Q: Which surface of the target does the antibody cover?

A: It covers a patch of helix ends and loops, with nonpolar side chains set among acidic, basic and hydroxyl-bearing ones. The target is a response regulatory domain-containing protein from Bacteroidota. The structures and the binding effects discussed here all come from computation; none has been measured in a laboratory.

Q: These are the sequences to follow, each chain numbered sequentially from its first residue.
Target: MNARKKILVVDDNSIHLFLIQSILLDKNYDVTVADHPQKAVELVKQNEYHLIILDIMMPDMDGFQFLDFKNTLELNKNTPVIIVSAKTDSWSIKSAFDKGASDYITKPIENEIVVRKVRDILRKH
Starting antibody, HC and LC: VH: EVQLVESGGGLVQPGGSLRLSCAASGFTLGFLPIHWVRQAPGKGLEWVGAIIVSAGDTNYADSVKGRFTISADTSKNTAYLQMNSLRAEDTAVYYCAREGEDNTGSALAYWGQGTLVTVSS VL: DIQMTQSPSSLSASVGDRVTITCRASQVIYKNLAWYQQKPGKAPKLLIYAASTLQSGVPSRFSGSGSGTDFTLTISSLQPEDFATYYCQQADDPPFTFGQGTKVEIK

Backbone model:
């Protein structure tokens, strides 16, 4: 039985969402997308994921606020999170890891980087 | 439509305290840091400190560390600079600023008009 | 702390001149460098971020180049409204320090 790894991708930018989804579907992952934070909140309350890929900037609830919420839930408390952000400064990156991110992808989104980081995270968990 | 408005500047004696406010509109305080930058009369720009509100994380210049504290009140969408043990060299116009959404680093796309703090006996 | 050395501290130029300002970081900051323009009595205005990316609304006569430690701001044909003080700022690692400034004056 080939149980595909379940990945949730959260991003309010439809271009980025489609790009990451396409990259991961090509690698035979089970991909669910959320285009706004309320959808992502409902999904993580009801479904367990192997990985969450999370854009830091969303209206109404930024990625750090989403991380705080996720970490209150039994179902996805330990699910690894990769943060996606345009920010390359050392402080933004350190703050993401201090908030519990497992890895960090800088924009612009590149196919090889997404594939490698997702693979590496899923091997560890 | 992003706007930042500083307030709370004024005259204060050395050793005194003052709290500056940075009222934000057109966006919600969160992941993008709010910075404080000051400029003494006739001098260049000096970075003072910043806060990532949604992370609760702050950084300060060595010249103010231990004397100045940056905080925020999300219900008022306002950041604060609490200045204690003020010295004459703290005399400056104080700006608050926010990073741009498209920046890859911490470049400051939005600035308030500034508020003057004068530390004098 | 990353020290930013800006050069020259001042210059005199005429309308139409090509103006070049340099900024050196004391350690590698990659492309995390910003340029600002400031006129007397006004807040600074972001011109360039990420070393070479023009901020929205900034005229195309402004350009930035460099990476690592050495950066340049160029004004290809100086206009009357460009007489101002210019600052670089490293935007990589806090404290996010500024250069000393370059005052561009009428010759």
């Amino acid at each position: 039985m080939n149980a595909r790894k379940k990945i949730l991708v959260v991003d309010d930018n439809s271009i980025h969402l489609f790009l990451i989804q396409s990259i991961l579907l090509d690698k035979n992952y089970d991909v669910t997308v959320a285009d706004h934070p309320q959808k992502a909140v409902e999904l993580v309350k009801q479904n367990e994921y192997h990985l969450i890929i999370l854009d830091i900037m969303m209206p109404d609830m930024d990625g750090f606020q989403f991380l705080d919420f996720k970490n209150t839930l039994e179902l996805n408390k330990n699910t690894p999170v990769i943060i996606v952000s345009a920010k390359t400064d050392s402080w933004s990156i350190k703050s993401a890891f201090d908030k519990g991110a497992s890895d960090y992808i800088t924009k612009p989104i590149e196919n090889e980087i997404v594939v490698r980081k997702v693979r590496d995270i899923l091997r560890k968990h | 439509e992003v706007q930042l408005v500083e307030s709370g500047g004024g005259l204060v004696q050395p050793g005194g305290s003052l709290r500056l406010s940075c009222a934000a509109s057109g966006f919600t305080l969160g992941f993008l840091p709010i910075h404080w930058v000051r400029q003494a009369p006739g001098k260049g720009l000096e970075w003072v400190g910043a806060i990532i509100v949604s992370a609760g994380d702050t950084n300060y210049a060595d010249s103010v560390k231990g004397r100045f504290t940056i905080s925020a009140d999300t219900s008022k969408n306002t950041a604060y600079l609490q200045m204690n043990s003020l010295r004459a060299e703290d005399t400056a116009v104080y700006y608050c600023a926010r990073e741009g959404e498209d920046n890859t680093g911490s470049a400051l796309a939005y600035w308030g008009q500034g508020t003057l703090v004068t530390v004098s006996s | 702390d990353i020290q930013m050395t800006q050069s020259p501290s001042s210059l005199s130029a005429s309308v139409g001149d090509r103006v070049t300002i340099t900024c050196r970081a004391s350690q590698v900051i990659y492309k995390n460098l910003a340029w600002y323009q400031q006129k007397p009595g006004k807040a600074p205005k972001l011109l360039i971020y990420a070393a070479s990316t023009l901020q929205s609304g900034v005229p195309s006569r402004f350009s930035g180049s460099g990476s690592g430690t050495d950066f340049t701001l160029t004004i290809s044909s100086l206009q009357p409204e460009d007489f101002a003080t210019y600052y670089c700022q490293q935007a990589d690692d806090p404290p996010f320090t500024f250069g000393q400034g370059t005052k561009v004056e009428i010759k």
What holds the starting design in place?

A: HC F31 sits among target I56, M57, D62, F64 and K87. HC I52 rests against target F64 and W91, and LC P94 and F96 also meet W91. HC E99 forms a salt bridge with target K87, while LC N32, D92 and D93 hydrogen-bond to target T88 and S90.

Q: Take HC A50G/S54T first. What happens in CDR-H2?

A: A50 rests against target W91; S54 hydrogen-bonds to target D62 and touches F64. The variant is a better predicted binder, so both replacements are carried forward. G50 only grazes W91. T54 keeps the D62 hydrogen bond, reaches D62 and Q65 with its side chain, and adds a hydrogen bond from its backbone to K99. Threonine's extra methyl group may help, though the pair was not separated.

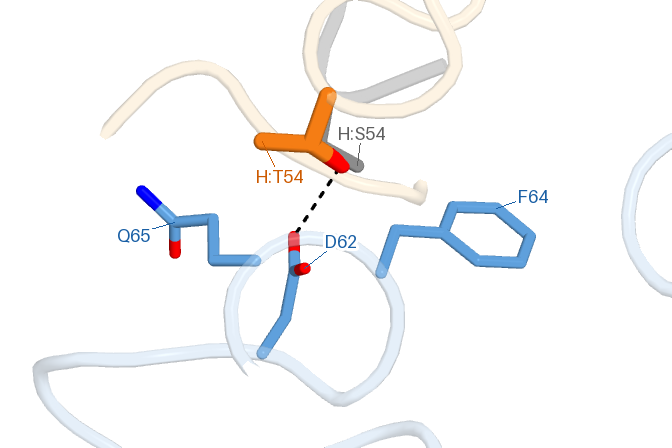
HC S54T near target D62, F64 and Q65, with the old side chain gray, the new one orange and the target blue. Throughout, dashed lines are the polar contacts of just the one model drawn; a bond that most other predictions lack is treated as absent in the text.

Q: And HC E99R/G105S with LC P94R/F96W?

A: E99 has its salt bridge to target K87, G105 offers K87 a backbone hydrogen bond, and LC P94 and F96 both lie against W91. This variant is a far poorer predicted binder, and the best design so far stands. The prediction settles on no reliable placement, so no new contacts can be described. E99R would set positive charge against positive K87, a likely problem, but the four replacements cannot be untangled.

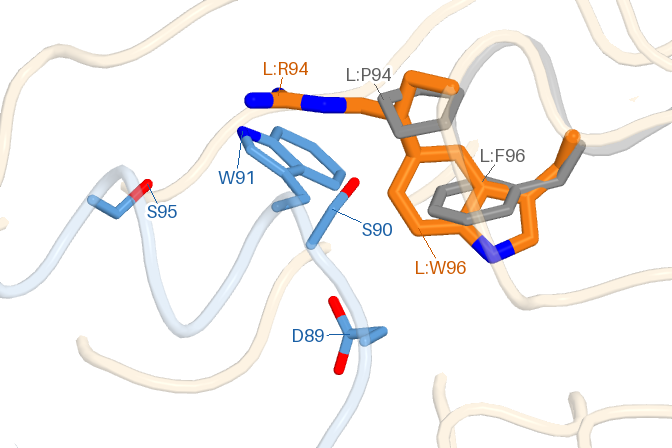
LC P94R and F96W, laid onto the earlier design's pose, near target D89, S90, W91 and S95.

Q: What about HC G30Q/N103Y?

A: Both old residues make only slight contact, G30 with target D62 and N103 with K87. The pair is predicted to destabilize the complex and is not kept. Neither Q30 nor Y103 finds a lasting partner. Elsewhere, T54 loses its backbone hydrogen bond to K99, D57 its hydrogen bond to S95, and E101 its contact with M57. Those losses fit the result, but don't show which replacement causes them.

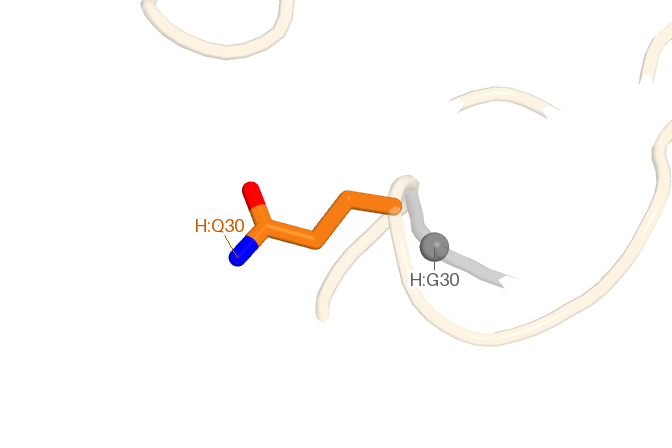
HC G30Q, with the old binder laid onto the new pose; no target residue is close enough to be drawn.

Q: How does HC I51L/I52A/T104H with LC D93E fare?

A: I51 is at the edge of target W91, while I52 lies against F64 and W91. T104 hydrogen-bonds through its backbone to T88, and LC D93 hydrogen-bonds to S90. The variant is predicted to be strongly deleterious, so it is dropped. Its pose is too uncertain to read contacts from. Alanine offers F64 and W91 less nonpolar surface than isoleucine, which may contribute, but three other changes came with it.

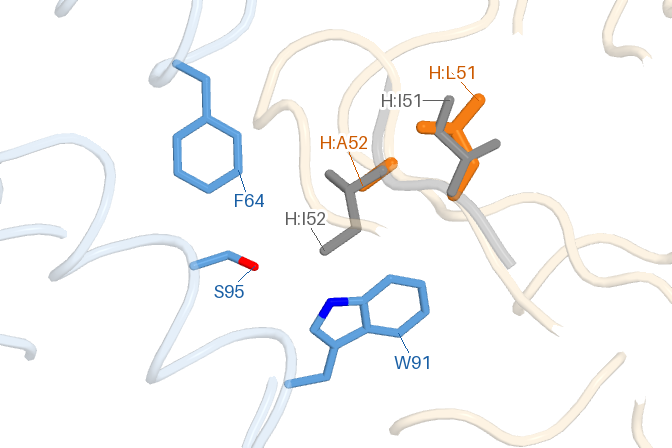
HC I52A and I51L, laid onto the earlier design's pose, near target F64, W91 and S95.

Q: HC L32T/T54Y is next. What do those positions do?

A: L32 rests against target M57, and T54 holds its contacts with D62, Q65 and K99. Together the replacements are predicted to destabilize the complex severely, and neither is adopted. T32 scarcely reaches M57. Y54 still touches D62 but has lost the hydrogen bonds to D62 and K99. F31, I52 and E101 also lose contacts. The bulkier tyrosine may fit poorly beside D62, though L32T could share the blame.

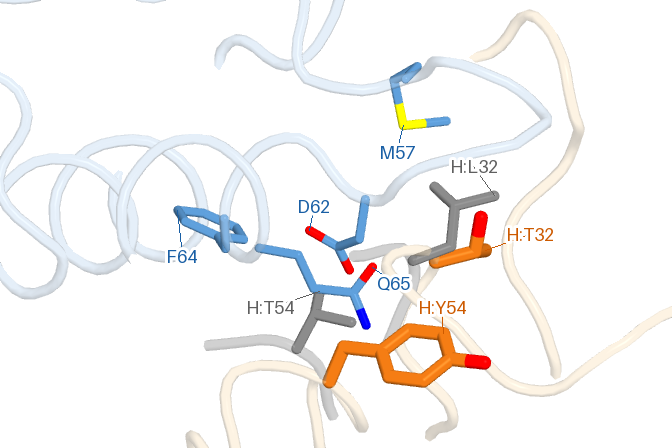
HC T54Y and L32T near target M57, D62, F64 and Q65.

Q: Does HC I52V with LC P94W change much?

A: I52 spans target F64 and W91, and LC P94 also lies on W91. The result is a far poorer predicted binder, leaving the best design so far unchanged. No dependable placement emerges. Both replacements alter side-chain size against W91, which may upset the fit there; which one matters more is unknown.

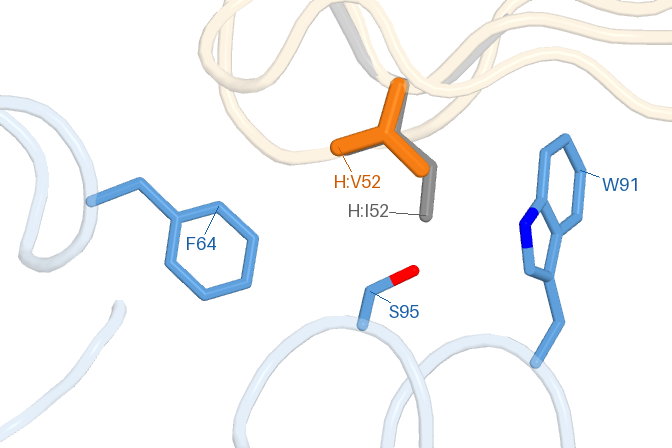
HC I52V, laid onto the earlier design's pose, near target F64, W91 and S95.

Q: Then HC I51F/G105D?

A: I51 brushes target W91, and G105 hydrogen-bonds to K87 through its backbone. This variant is predicted to be neutral, and the best design so far is retained without it. F51 still brushes W91, D105 keeps the backbone hydrogen bond, and LC D93 gains contact with S90. Because the K87 bond comes from the backbone, the side chain at 105 may matter little when it is aspartate.

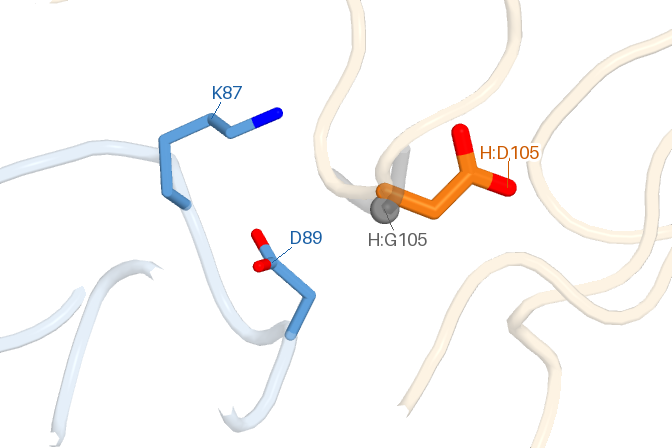
HC G105D near target K87 and D89.

Q: What of HC I52F/T54Y/D57V/T104Q?

A: I52 covers target F64 and W91; T54 bonds to D62 and K99; D57 hydrogen-bonds to W91 and S95, with like-charged D98 nearby; T104 bonds to T88. The combination is predicted to be highly deleterious and goes no further. Its placement is unreliable. Valine's side chain cannot replace D57's hydrogen bonds, a plausible part of the cost, but not an isolated one.

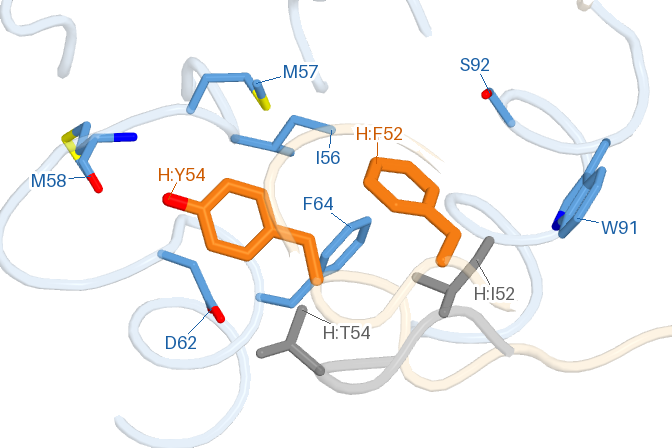
HC T54Y and I52F near target I56, M57, M58, D62, F64, W91 and S92.

Q: And HC I52E/N103L?

A: I52 has its nonpolar contacts with target F64 and W91, while N103 just reaches K87. The pair makes a much poorer predicted binder and is set aside. Again there is no trustworthy pose. Glutamate would put a charge against the aromatic faces of F64 and W91, which probably suits them badly.

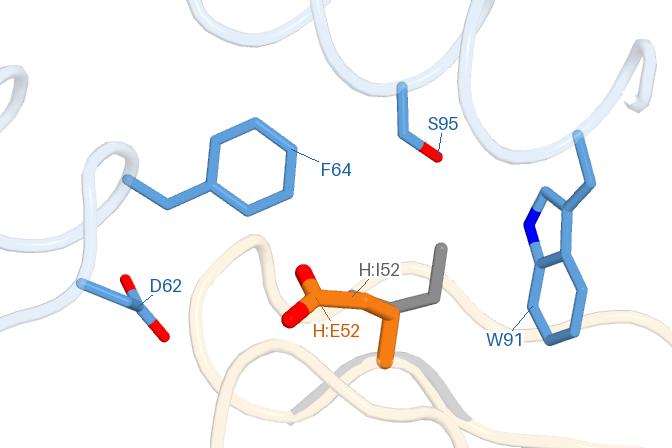
HC I52E, laid onto the earlier design's pose, near target D62, F64, W91 and S95.

Q: HC L108A with LC I29V: do these positions meet the target?

A: Neither does. Even so, the variant is predicted to stabilize the complex, and both replacements join the best design so far. A108 and V29 stay clear of the target too. T104 gains a backbone hydrogen bond to D89, while L32 loses M57. Any benefit must be indirect, and these contacts don't explain it fully.

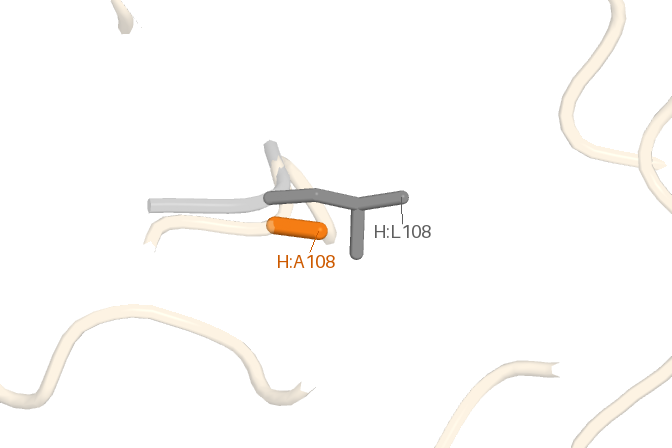
HC L108A, with no target residue close enough to be drawn.

Q: What does HC P33R/T54K do?

A: P33 lies against target W91. T54 hydrogen-bonds to D62 and K99 and touches D62, F64 and Q65. The variant is predicted to be strongly deleterious and is rejected. The model gives no dependable new contacts. K54 would bring positive charge towards K99, a possible source of repulsion, but P33R came with it.

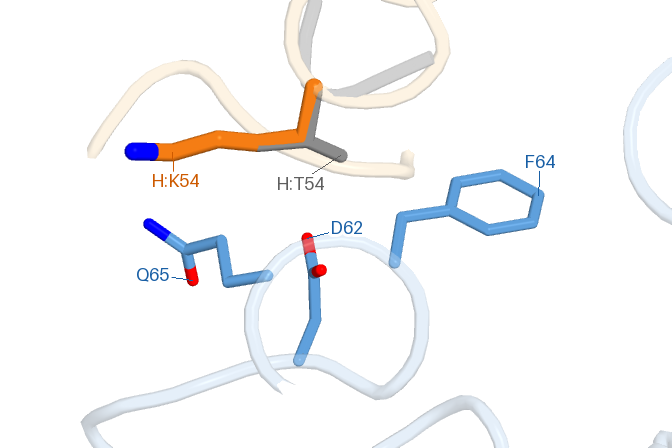
HC T54K, laid onto the earlier design's pose, near target D62, F64 and Q65.

Q: And HC G30K/E101Y?

A: G30 lightly touches target D62, and E101 rests against M57. This is a poorer predicted binder, so the best design so far holds. Yet K30 hydrogen-bonds to the backbone of P59 and D60 and lies against D62, Y101 hydrogen-bonds to the backbone of M57, and S106 gains D89. F31 loses I56, and T104 loses D89. The contacts alone don't account for the decline.

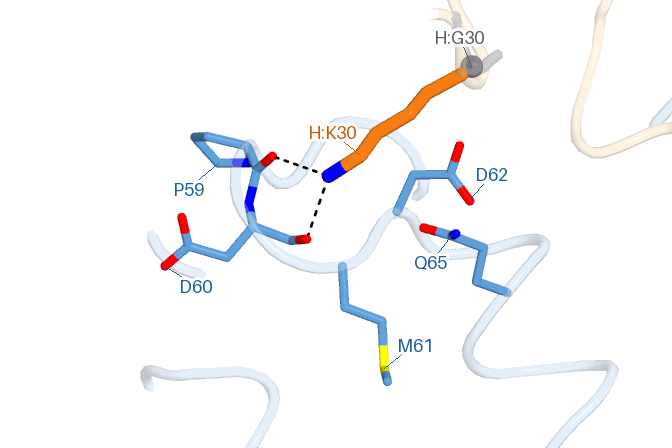
HC G30K near target P59, D60, M61, D62 and Q65.

Q: How about HC G105R/S106G?

A: G105 gives target K87 its backbone hydrogen bond, and S106 sits at the margin of K87 and D89. The pair is predicted to destabilize the complex and is discarded. The antibody shifts to a different pose, where R105 contacts D98 and hydrogen-bonds to its backbone, and G106 skims K94 and D98. Arginine's positive charge may be unwelcome near K87.

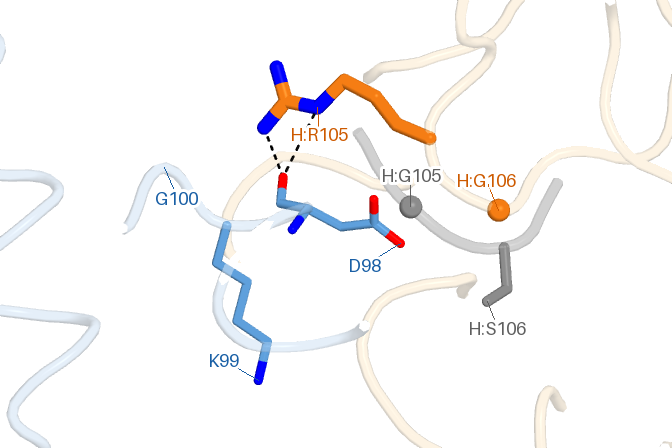
HC G105R and S106G, with the old binder laid onto the new pose, near target D98, K99 and G100.

Q: Now HC L29F/D57S/G100S/N103L?

A: L29 and G100 don't touch the target. D57 hydrogen-bonds to target W91 and S95 near like-charged D98, and N103 skirts K87. The variant is a better predicted binder, and all four replacements are accepted. S57 keeps the W91 hydrogen bond but not the S95 one; L103 still skirts K87, and T104 loses its bonds to T88 and D89. Removing negative charge near D98 may help, though the other three changes could contribute.

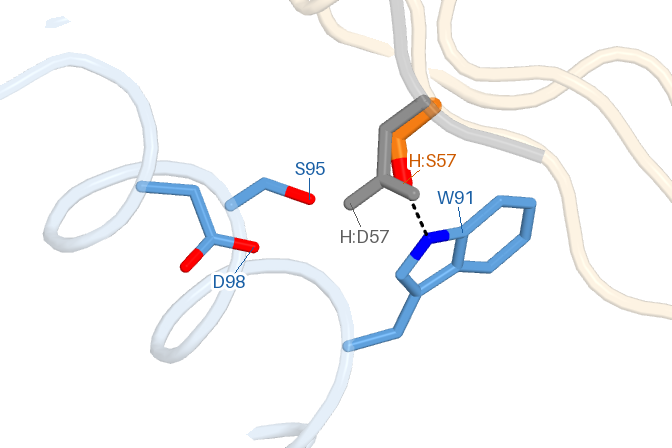
HC D57S near target W91, S95 and D98.

Q: Which design finishes best?

A: The one carrying HC L29F/A50G/S54T/D57S/G100S/N103L/L108A and LC I29V, a far better predicted binder than the starting antibody.
Final antibody, HC and LC: VH: EVQLVESGGGLVQPGGSLRLSCAASGFTFGFLPIHWVRQAPGKGLEWVGGIIVTAGSTNYADSVKGRFTISADTSKNTAYLQMNSLRAEDTAVYYCARESEDLTGSAAAYWGQGTLVTVSS VL: DIQMTQSPSSLSASVGDRVTITCRASQVVYKNLAWYQQKPGKAPKLLIYAASTLQSGVPSRFSGSGSGTDFTLTISSLQPEDFATYYCQQADDPPFTFGQGTKVEIK

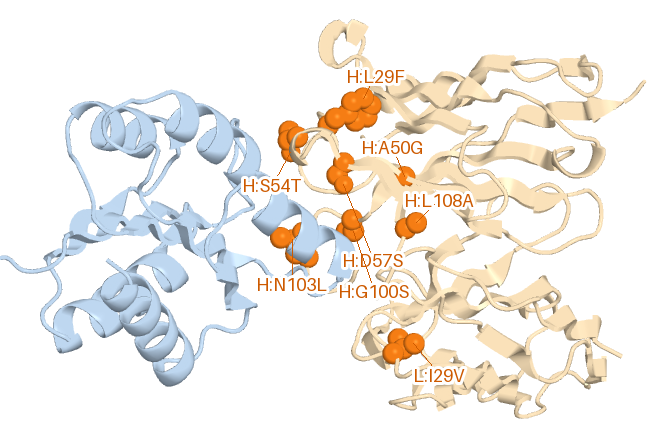
The whole final complex, with the target pale blue, the binder pale orange and the side chains that differ from the start as orange spheres.

Q: What does this target want from a binder?

A: The predictions favor nonpolar side chains around target F64 and W91: HC F31 and I52, HC P33, and LC P94 and F96. At HC 52, alanine, valine, phenylalanine and glutamate all appear in failed combinations, so isoleucine is the safest choice, though none was tested alone. HC 54 favors a small hydroxyl side chain near D62; tyrosine and lysine appear only in failures. HC 57 seems to suit a small polar residue that can hydrogen-bond to W91 without adding negative charge near D98.

Acidic HC E99 suits K87, and LC N32, D92 and D93 supply hydrogen bonds to T88 and S90. Glycine is the cautious choice at HC 30, since glutamine and lysine both accompany poorer predictions. HC 105 tolerates aspartate, but arginine is best avoided there. HC 103 accepts leucine in the final design, so that replacement need not be harmful.